# Mutating a nanobody against a Rhodobacterales SH3 domain-containing protein

The target is an SH3 domain-containing protein from Rhodobacterales: MRITAAMVFLMLAGPVQAQRLAVPVDTSCPADSQAACAGAATVTGLNPQGDGFLAIRTGPGTRYKVIGKLYNGDEVTTYRSHGEWQAVRGRGVTGWVHGRWLDNHRP

The starting nanobody, numbered sequentially along its chain: QVQLVESGGGLVQAGGSLRLSCAASGFTSDPKYMAWYRQAPGKEREWVAAIIVSRGSPKYADSVKGRFTISRDNAKNTVYLQMNSLKPEDTAVYYCYVRSSGRYWGQGTQVTVSA

Here is the predicted structure of the unmutated complex.
Amino acid sequence: MRITAAMVFLMLAGPVQAQRLAVPVDTSCPADSQAACAGAATVTGLNPQGDGFLAIRTGPGTRYKVIGKLYNGDEVTTYRSHGEWQAVRGRGVTGWVHGRWLDNHRP
Amino acid sequence: QVQLVESGGGLVQAGGSLRLSCAASGFTSDPKYMAWYRQAPGKEREWVAAIIVSRGSPKYADSVKGRFTISRDNAKNTVYLQMNSLKPEDTAVYYCYVRSSGRYWGQGTQVTVSA
């Protein structure tokens, strides 16, 4: 009799938990917007020779806790910005990154 | 309401130059991304150039790099596209695009480059 142990853990993939943000990401769209307010961008310019990553933070600033990491070539969804900080979703994490490291912005 | 008004299009001979302008008004927050797109007959709209405020330097499509320059008047919400060494394949309707809290397009200005 064959026993398939692979079925024991099929239920580990629960819903993704929302990150607790110090500054919430606003995904709303003004009534006069002429397209959806989410865009796309690519992470670029990090040092390829080091352990460089782009921190995803709970708010728009270096004082906010890091909750995720992005790397060169990663694609992100972009939302609103605050100064030089960009609200994004990347690698399953929603939060804030410094916009200096984003390029190839698409509508 | 947000309004984008393009100007500066027209007919020019190959090798010539044009300067496009996009006057933007009605924003409640500063734009963070300002770009030019173009669409030739029978083709999909393609990106040409952009100013990405958080990066400080402009970006260009490979097909226009070295010939086109995007710039912004810091005191005015006006974006320019200086187009030099124009080629017939640059013939298209050129659209201004601005992203702030919302996303906005201009109506377009025709650029025609004759051989």

Every structure and outcome here comes from prediction, with no measured affinities behind it.

## Step 1: Y104F

Y104F removes the hydroxyl from a tyrosine in the binder's CDR3 loop. The starting design has no dependable pose on the target, so Tyr104 has no assignable contacts.

Compared with the start, the binder carrying Y104F shows a predicted loss of affinity. Its placement is also uncertain, leaving no contacts to explain the drop. The starting design remains the current lead.

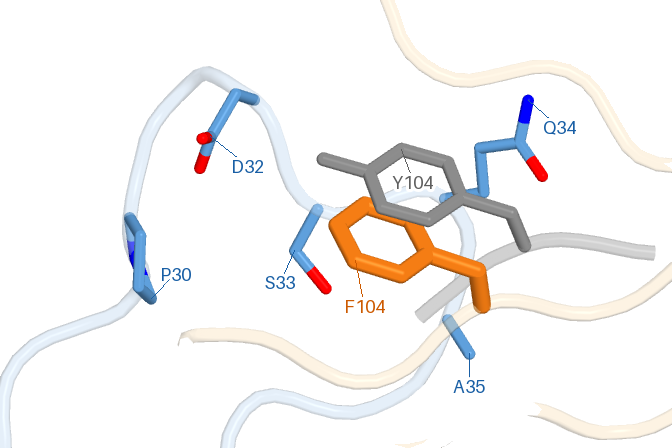
Y104F near target Asp32, Ser33 and Gln34, with the old side chain in gray, the new one in orange and target residues in blue. Each close-up shows one of several predicted models, with close polar atoms joined by dashes; the text follows the consensus of the predictions, so the two can differ.

## Step 2: I52V, S54A and R99H

In the binder's CDR2, I52V shortens a hydrophobic side chain and S54A removes a hydroxyl. In CDR3, R99H replaces a long, positive side chain with a mostly neutral ring.

With these mutations, the modelled hold on the target loosens. No reliable pose emerges, and the three effects cannot be separated. None is kept.

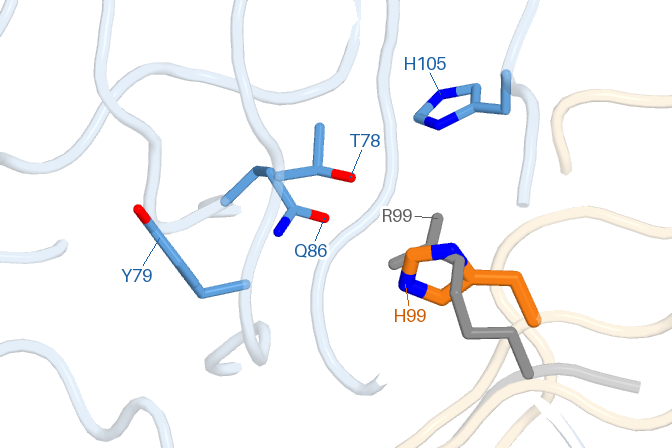
R99H near target Thr78, Tyr79, Gln86 and His105.

## Step 3: S57K

S57K puts a long, positively charged lysine in place of a small CDR2 serine.

The prediction marks this as probably a worse binder than the current lead. The pose stays unresolved, so the reason is unclear, and Ser57 stays.

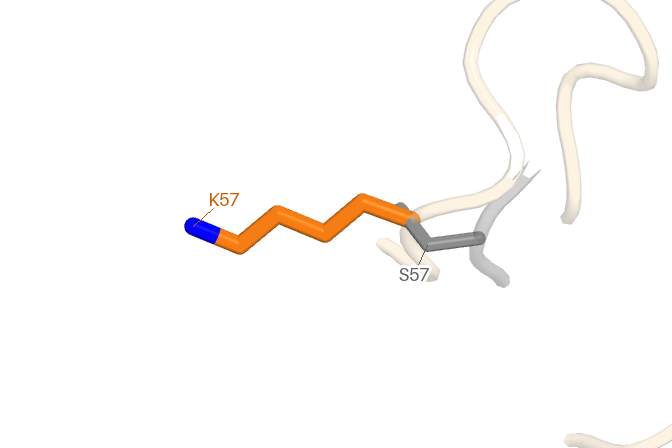
S57K, with no target residue close enough to draw.

## Step 4: Y104I

Y104I exchanges the binder's aromatic CDR3 tyrosine for a branched, aliphatic side chain.

The result is a weaker predicted hit than the current lead, again without a trustworthy pose. Both replacements for Tyr104 lack its hydroxyl, which hints that this group matters. The tyrosine is retained.

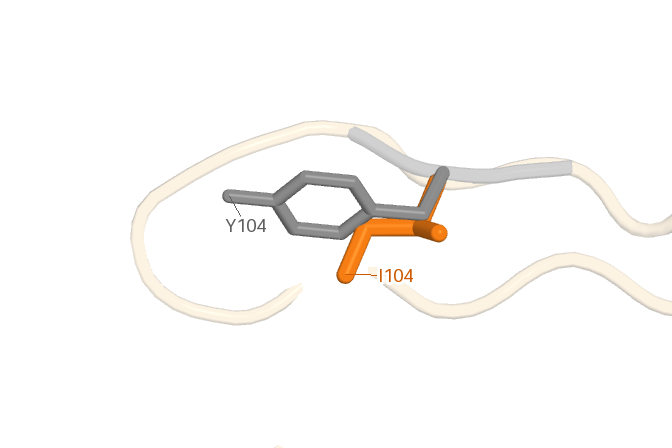
Y104I, with the old binder laid onto the new pose and no target residue close enough to draw.

## Step 5: R99E

R99E reverses the charge at position 99 of the binder's CDR3.

Relative to the current lead, this binder loses predicted affinity. Glutamate cannot donate hydrogen bonds as arginine does, but without a settled pose that is only a possible cause. The starting sequence carries on.

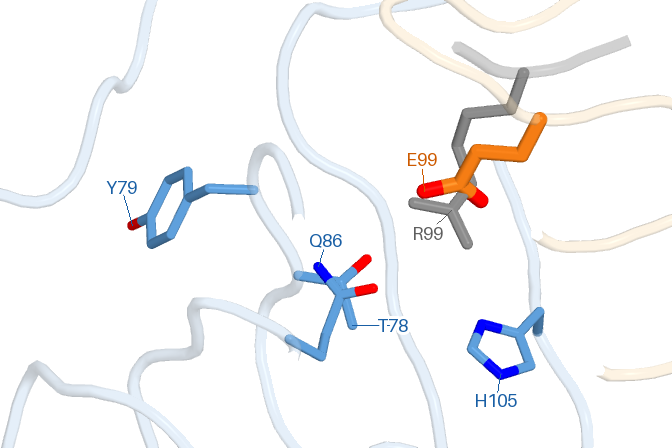
R99E near target Thr78, Tyr79, Gln86 and His105.

## Step 6: K32Q

K32Q replaces a positive lysine in CDR1 with a neutral, polar glutamine. Like the rest of the starting binder, Lys32 has no established contacts.

With K32Q, the predicted grip tightens, and this design becomes the current lead. It also adopts a well-defined pose, in which Gln32 rests against target Arg80 and hydrogen-bonds to the backbone of target Ser81. A lysine here would probably be repelled by Arg80, whereas glutamine can approach and still make a polar contact.

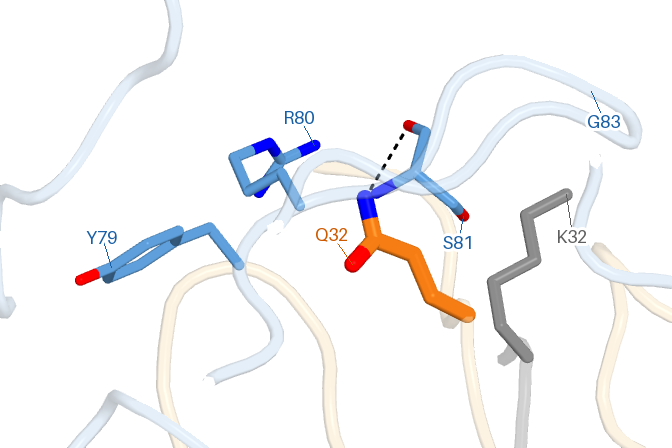
K32Q near target Tyr79, Arg80 and Ser81.

## Step 7: Q32K, S54V and R99N

Q32K puts lysine back beside target Arg80 and Ser81. S54V replaces a serine that lies against target Glu84 and hydrogen-bonds to Gln86. R99N shortens an arginine that hydrogen-bonds to the target backbone at Cys37, Thr78 and Tyr79, and also bonds to the Thr78 side chain and leans on Tyr79.

This is probably a worse binder, according to the prediction, and the pose becomes uncertain again. Lysine's return may be enough to explain that, though valine also lacks serine's hydroxyl and asparagine lacks arginine's reach. The K32Q design remains the current lead.

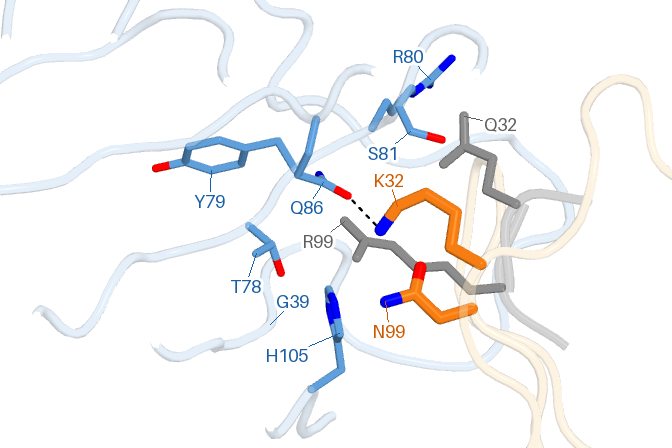
R99N and Q32K near target Thr78, Tyr79, Arg80 and Ser81.

## Step 8: Q32D, Y33F and R103L

Q32D brings a negative charge to the position beside target Arg80 and Ser81. Y33F removes the hydroxyl from a CDR1 ring that sits against target Pro107. R103L replaces a CDR3 arginine that touches target Ala35, Cys37 and Ala38 and hydrogen-bonds to the Ala36 backbone, while its own backbone bonds to target Ser33 and Gln34.

The triple mutant is a stronger predicted hit and takes over as the current lead.

Binder Asp32 hydrogen-bonds to both the backbone and side chain of target Ser81, and binder Phe33 touches target His105 as well as Pro107. Leu103 keeps the backbone bonds and the contacts with Ala35 and Cys37, giving up Ala36 and Ala38 while gaining Pro107. Aspartate plausibly suits the polar site near Arg80, and leucine the largely nonpolar patch, but no single mutation can take the credit.

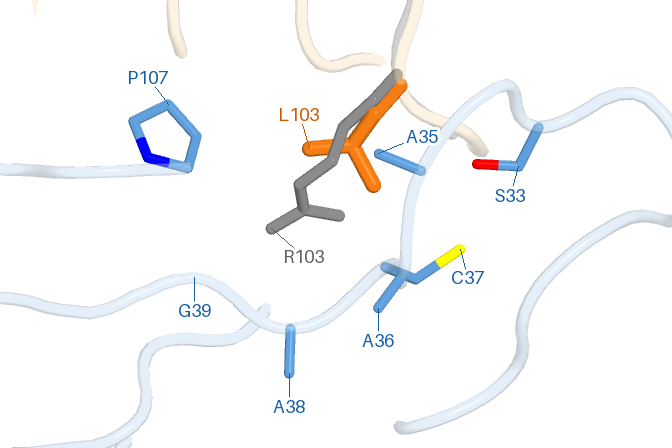
R103L near target Ala35, Ala36, Cys37, Ala38 and Pro107.

## Step 9: D32Y

D32Y puts a large aromatic ring in place of the binder aspartate that hydrogen-bonds to target Ser81.

Against the current lead, the binder carrying D32Y shows a drop in computed affinity. Tyr32 bonds to the backbone of target Tyr79 and lies against Ser81 and Gln86. The binder's Gln1 and Val2 gain contacts with target Asp32, but its Ser54 loses the bond to Gln86. The ring seems to shift the fit, with new contacts that do not make up for the lost hydrogen bonds. Aspartate stays.

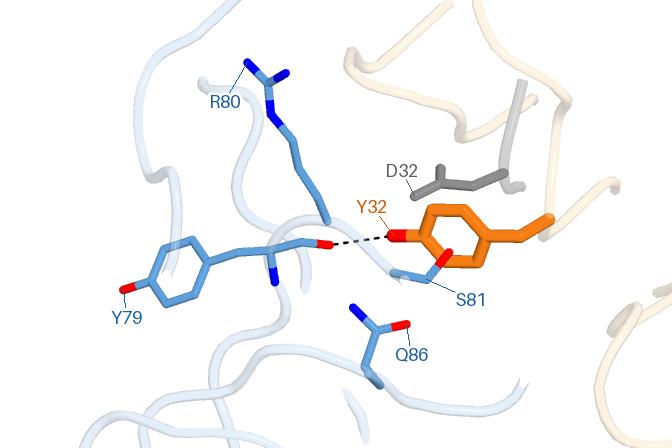
D32Y near target Tyr79, Arg80, Ser81 and Gln86.

## Step 10: S29F, I52D and Y104F

S29F enlarges a CDR1 serine that only grazes target Arg80. I52D puts a charge in place of the isoleucine resting on target His105. Y104F removes the hydroxyl from a tyrosine that hydrogen-bonds to target Asp32 and lies along target Asp32, Ser33 and Gln34.

With these mutations, the predicted hold loosens sharply and no reliable pose remains. Losing the bond to target Asp32 would fit steps 1 and 4, but added bulk at 29 or charge at 52 could also contribute. All three are dropped.

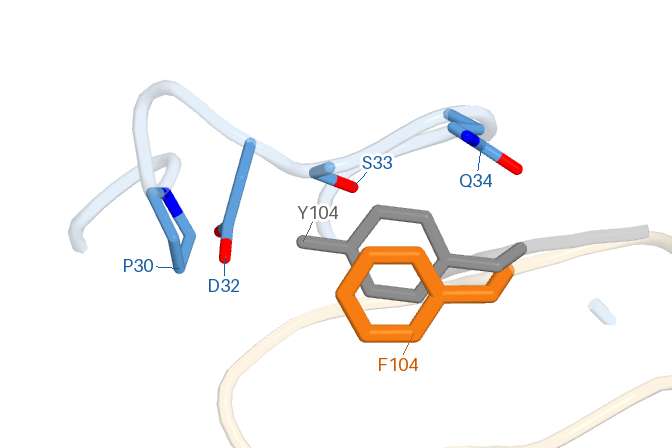
Y104F near target Pro30, Asp32, Ser33 and Gln34.

## Step 11: S54N

S54N swaps in a somewhat larger polar side chain for the CDR2 serine that touches target Glu84 and hydrogen-bonds to Gln86.

The prediction points to a much worse binder, whose position on the target is no longer clear. Asparagine can form hydrogen bonds too, so the site probably depends on serine's small size or the exact placement of its hydroxyl. Ser54 stays.

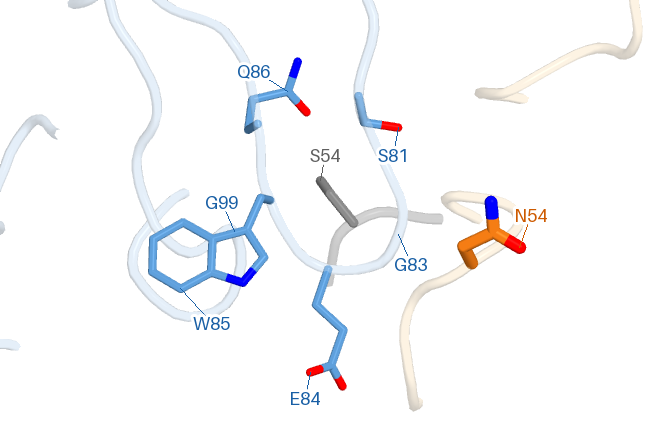
S54N, laid onto the earlier design's pose, near target Gly83, Glu84, Trp85 and Gln86.

## Step 12: D32E, I52T and R99T

D32E lengthens the binder's acidic side chain at target Ser81, and I52T makes the residue against target His105 smaller and more polar. R99T shortens the arginine that, in the current lead, hydrogen-bonds to target Thr78 and the Tyr79 backbone.

This is a far weaker predicted hit, with no dependable pose. Threonine is unlikely to reach arginine's partners, and glutamate may overshoot Ser81, but their effects cannot be told apart from that of I52T. The current lead stands.

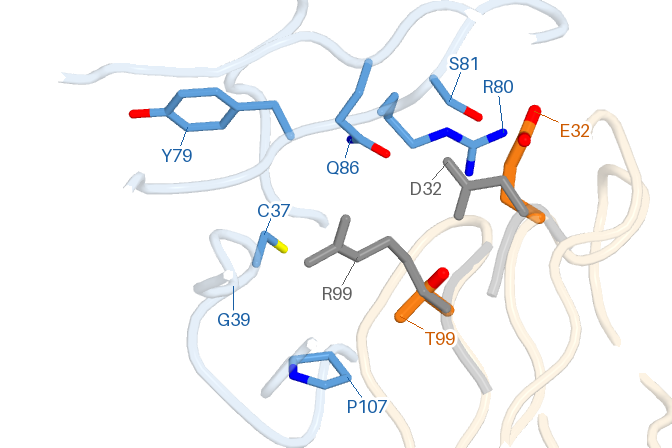
R99T and D32E, laid onto the earlier design's pose, near target Tyr79, Arg80 and Ser81.

## Step 13: D32K

D32K reverses the charge of the binder residue bonded to target Ser81.

Compared with the current lead, this binder suffers a large loss of predicted affinity, and its pose is unresolved. The mutation comes alone, which strengthens the inference from step 6 that a positive charge fits poorly near target Arg80. The aspartate is kept.

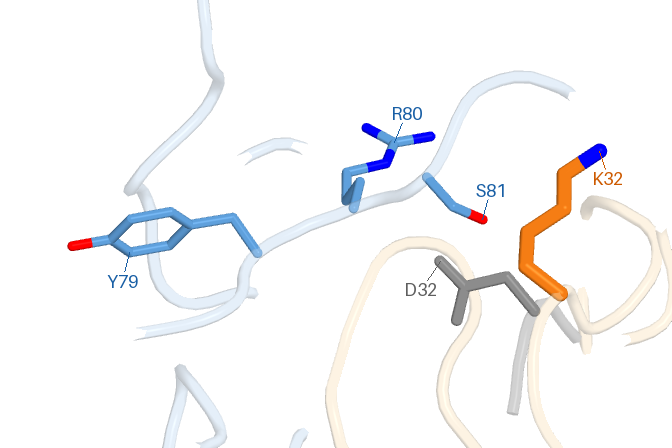
D32K near target Tyr79, Arg80 and Ser81.

## Step 14: G102R

G102R adds a long, charged side chain to a CDR3 glycine that just brushes target Pro30, Ser33 and Cys37.

With G102R, the modelled grip slackens greatly, and the binder has no settled placement. There may be no room for arginine, or the loop may need glycine's flexibility to position the neighbouring Leu103 and Tyr104. Gly102 stays.

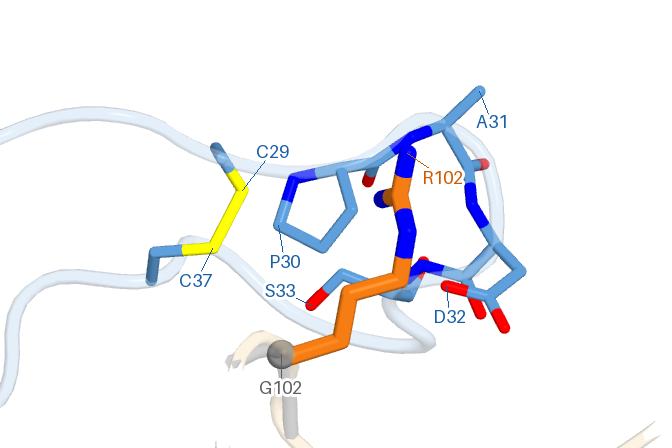
G102R, laid onto the earlier design's pose, near target Pro30, Asp32, Ser33 and Cys37.

## Step 15: D32E, S54E and R99M

D32E extends the binder's contact with target Ser81, and S54E replaces the serine beside target Glu84 and Gln86. R99M substitutes methionine for the arginine bonded to target Thr78 and Tyr79.

By prediction, this is probably a much worse binder, and it lacks a credible pose. Methionine cannot reproduce arginine's hydrogen bonds, and a glutamate at 54 could repel target Glu84. Any of the three mutations may be responsible, and none is kept.

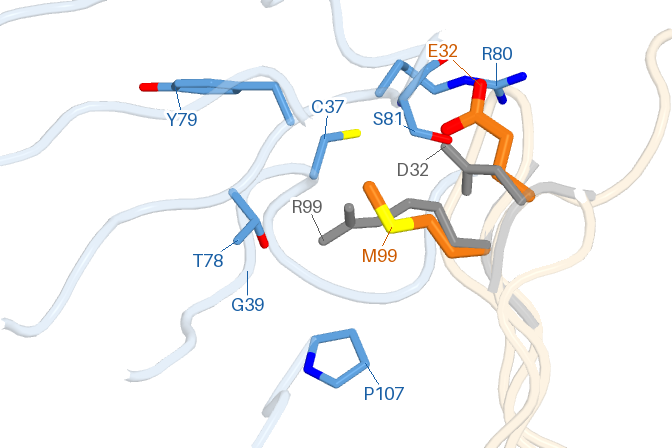
R99M and D32E, laid onto the earlier design's pose, near target Thr78, Tyr79, Arg80 and Ser81.

## Step 16: D32K, P58I and R99E

D32K and R99E reverse the charges of the binder residues bonded to the target strand from Thr78 to Ser81. P58I replaces a CDR2 proline that has no consistent target contact.

The variant is a far weaker predicted hit, without a reliable pose. D32K alone causes a large drop, and R99E alone hurts the starting design, so this says little about P58I. The step 8 design remains the current lead.

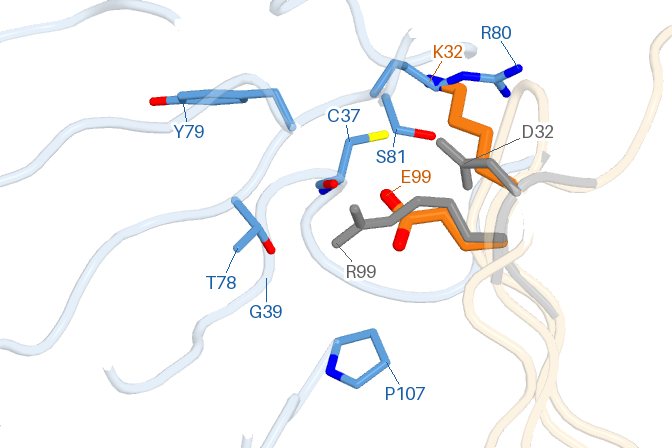
R99E and D32K, laid onto the earlier design's pose, near target Thr78, Tyr79, Arg80 and Ser81.

## Step 17: F33Y

F33Y restores the hydroxyl to the binder's CDR1 ring, which lies against target His105 and Pro107.

In comparison to the current lead, the binder carrying F33Y shows a large gain in predicted affinity, and the mutation is kept. Tyr33 touches Pro107 but no longer His105, and binder Arg99 loses its bond to the Thr78 side chain, so the contacts do not explain the improvement. The result does suggest that step 8 gains in spite of Y33F, through Q32D, R103L or both.

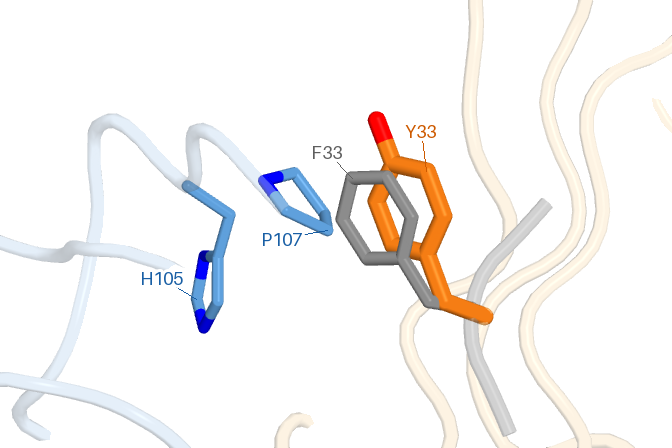
F33Y near target His105 and Pro107.

## The final design

The best design comes from step 17 and differs from the start only by K32D and R103L. It is predicted to bind far better, with a confidently modelled interface.

Its sequence: QVQLVESGGGLVQAGGSLRLSCAASGFTSDPDYMAWYRQAPGKEREWVAAIIVSRGSPKYADSVKGRFTISRDNAKNTVYLQMNSLKPEDTAVYYCYVRSSGLYWGQGTQVTVSA

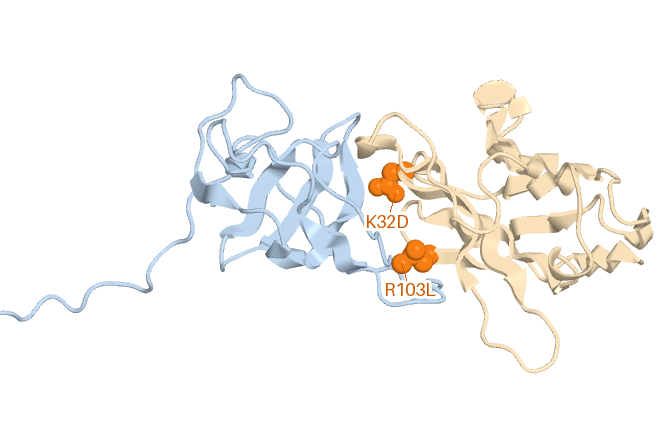
The final complex, with the target in pale blue, the binder in pale orange and the side chains that differ from the start as orange spheres.

## What this target wants from a binder

Along the target strand from Thr78 to Ser81, the predictions favor well-placed hydrogen bonds. Binder position 32 does best with a short, acidic aspartate that bonds to Ser81, while lysine and tyrosine fare worse. Binder Arg99 supplies a long donor that reaches the target backbone at Cys37, Thr78 and Tyr79, and every variant replacing it loses ground, though most carry other mutations. The backbones of binder Asp30 and Ser100 add bonds to target Arg80.

At the target loop from Asp32 to Cys37, the favored CDR3 has glycine at 102, leucine at 103 and tyrosine at 104. Leu103 offers backbone bonds and a nonpolar side chain, although it is never tested alone. Tyr104 hydrogen-bonds to target Asp32, and the backbone of binder Trp105 bonds to target Gln34.

Near target Glu84 and Gln86, the predictions favor a small serine at binder position 54. At target Pro107, they prefer tyrosine to phenylalanine at binder position 33, with binder Tyr97 also making contact. Binder Ile52 and Arg55 rest on target His105, and binder Lys59 forms a salt bridge with target Asp103, but none of these three is tested alone.

The predictions argue against a positive charge or a bulky ring at binder position 32, a larger side chain at 54 or 102, an acid at 99, and losing the tyrosine hydroxyl at 33 or 104.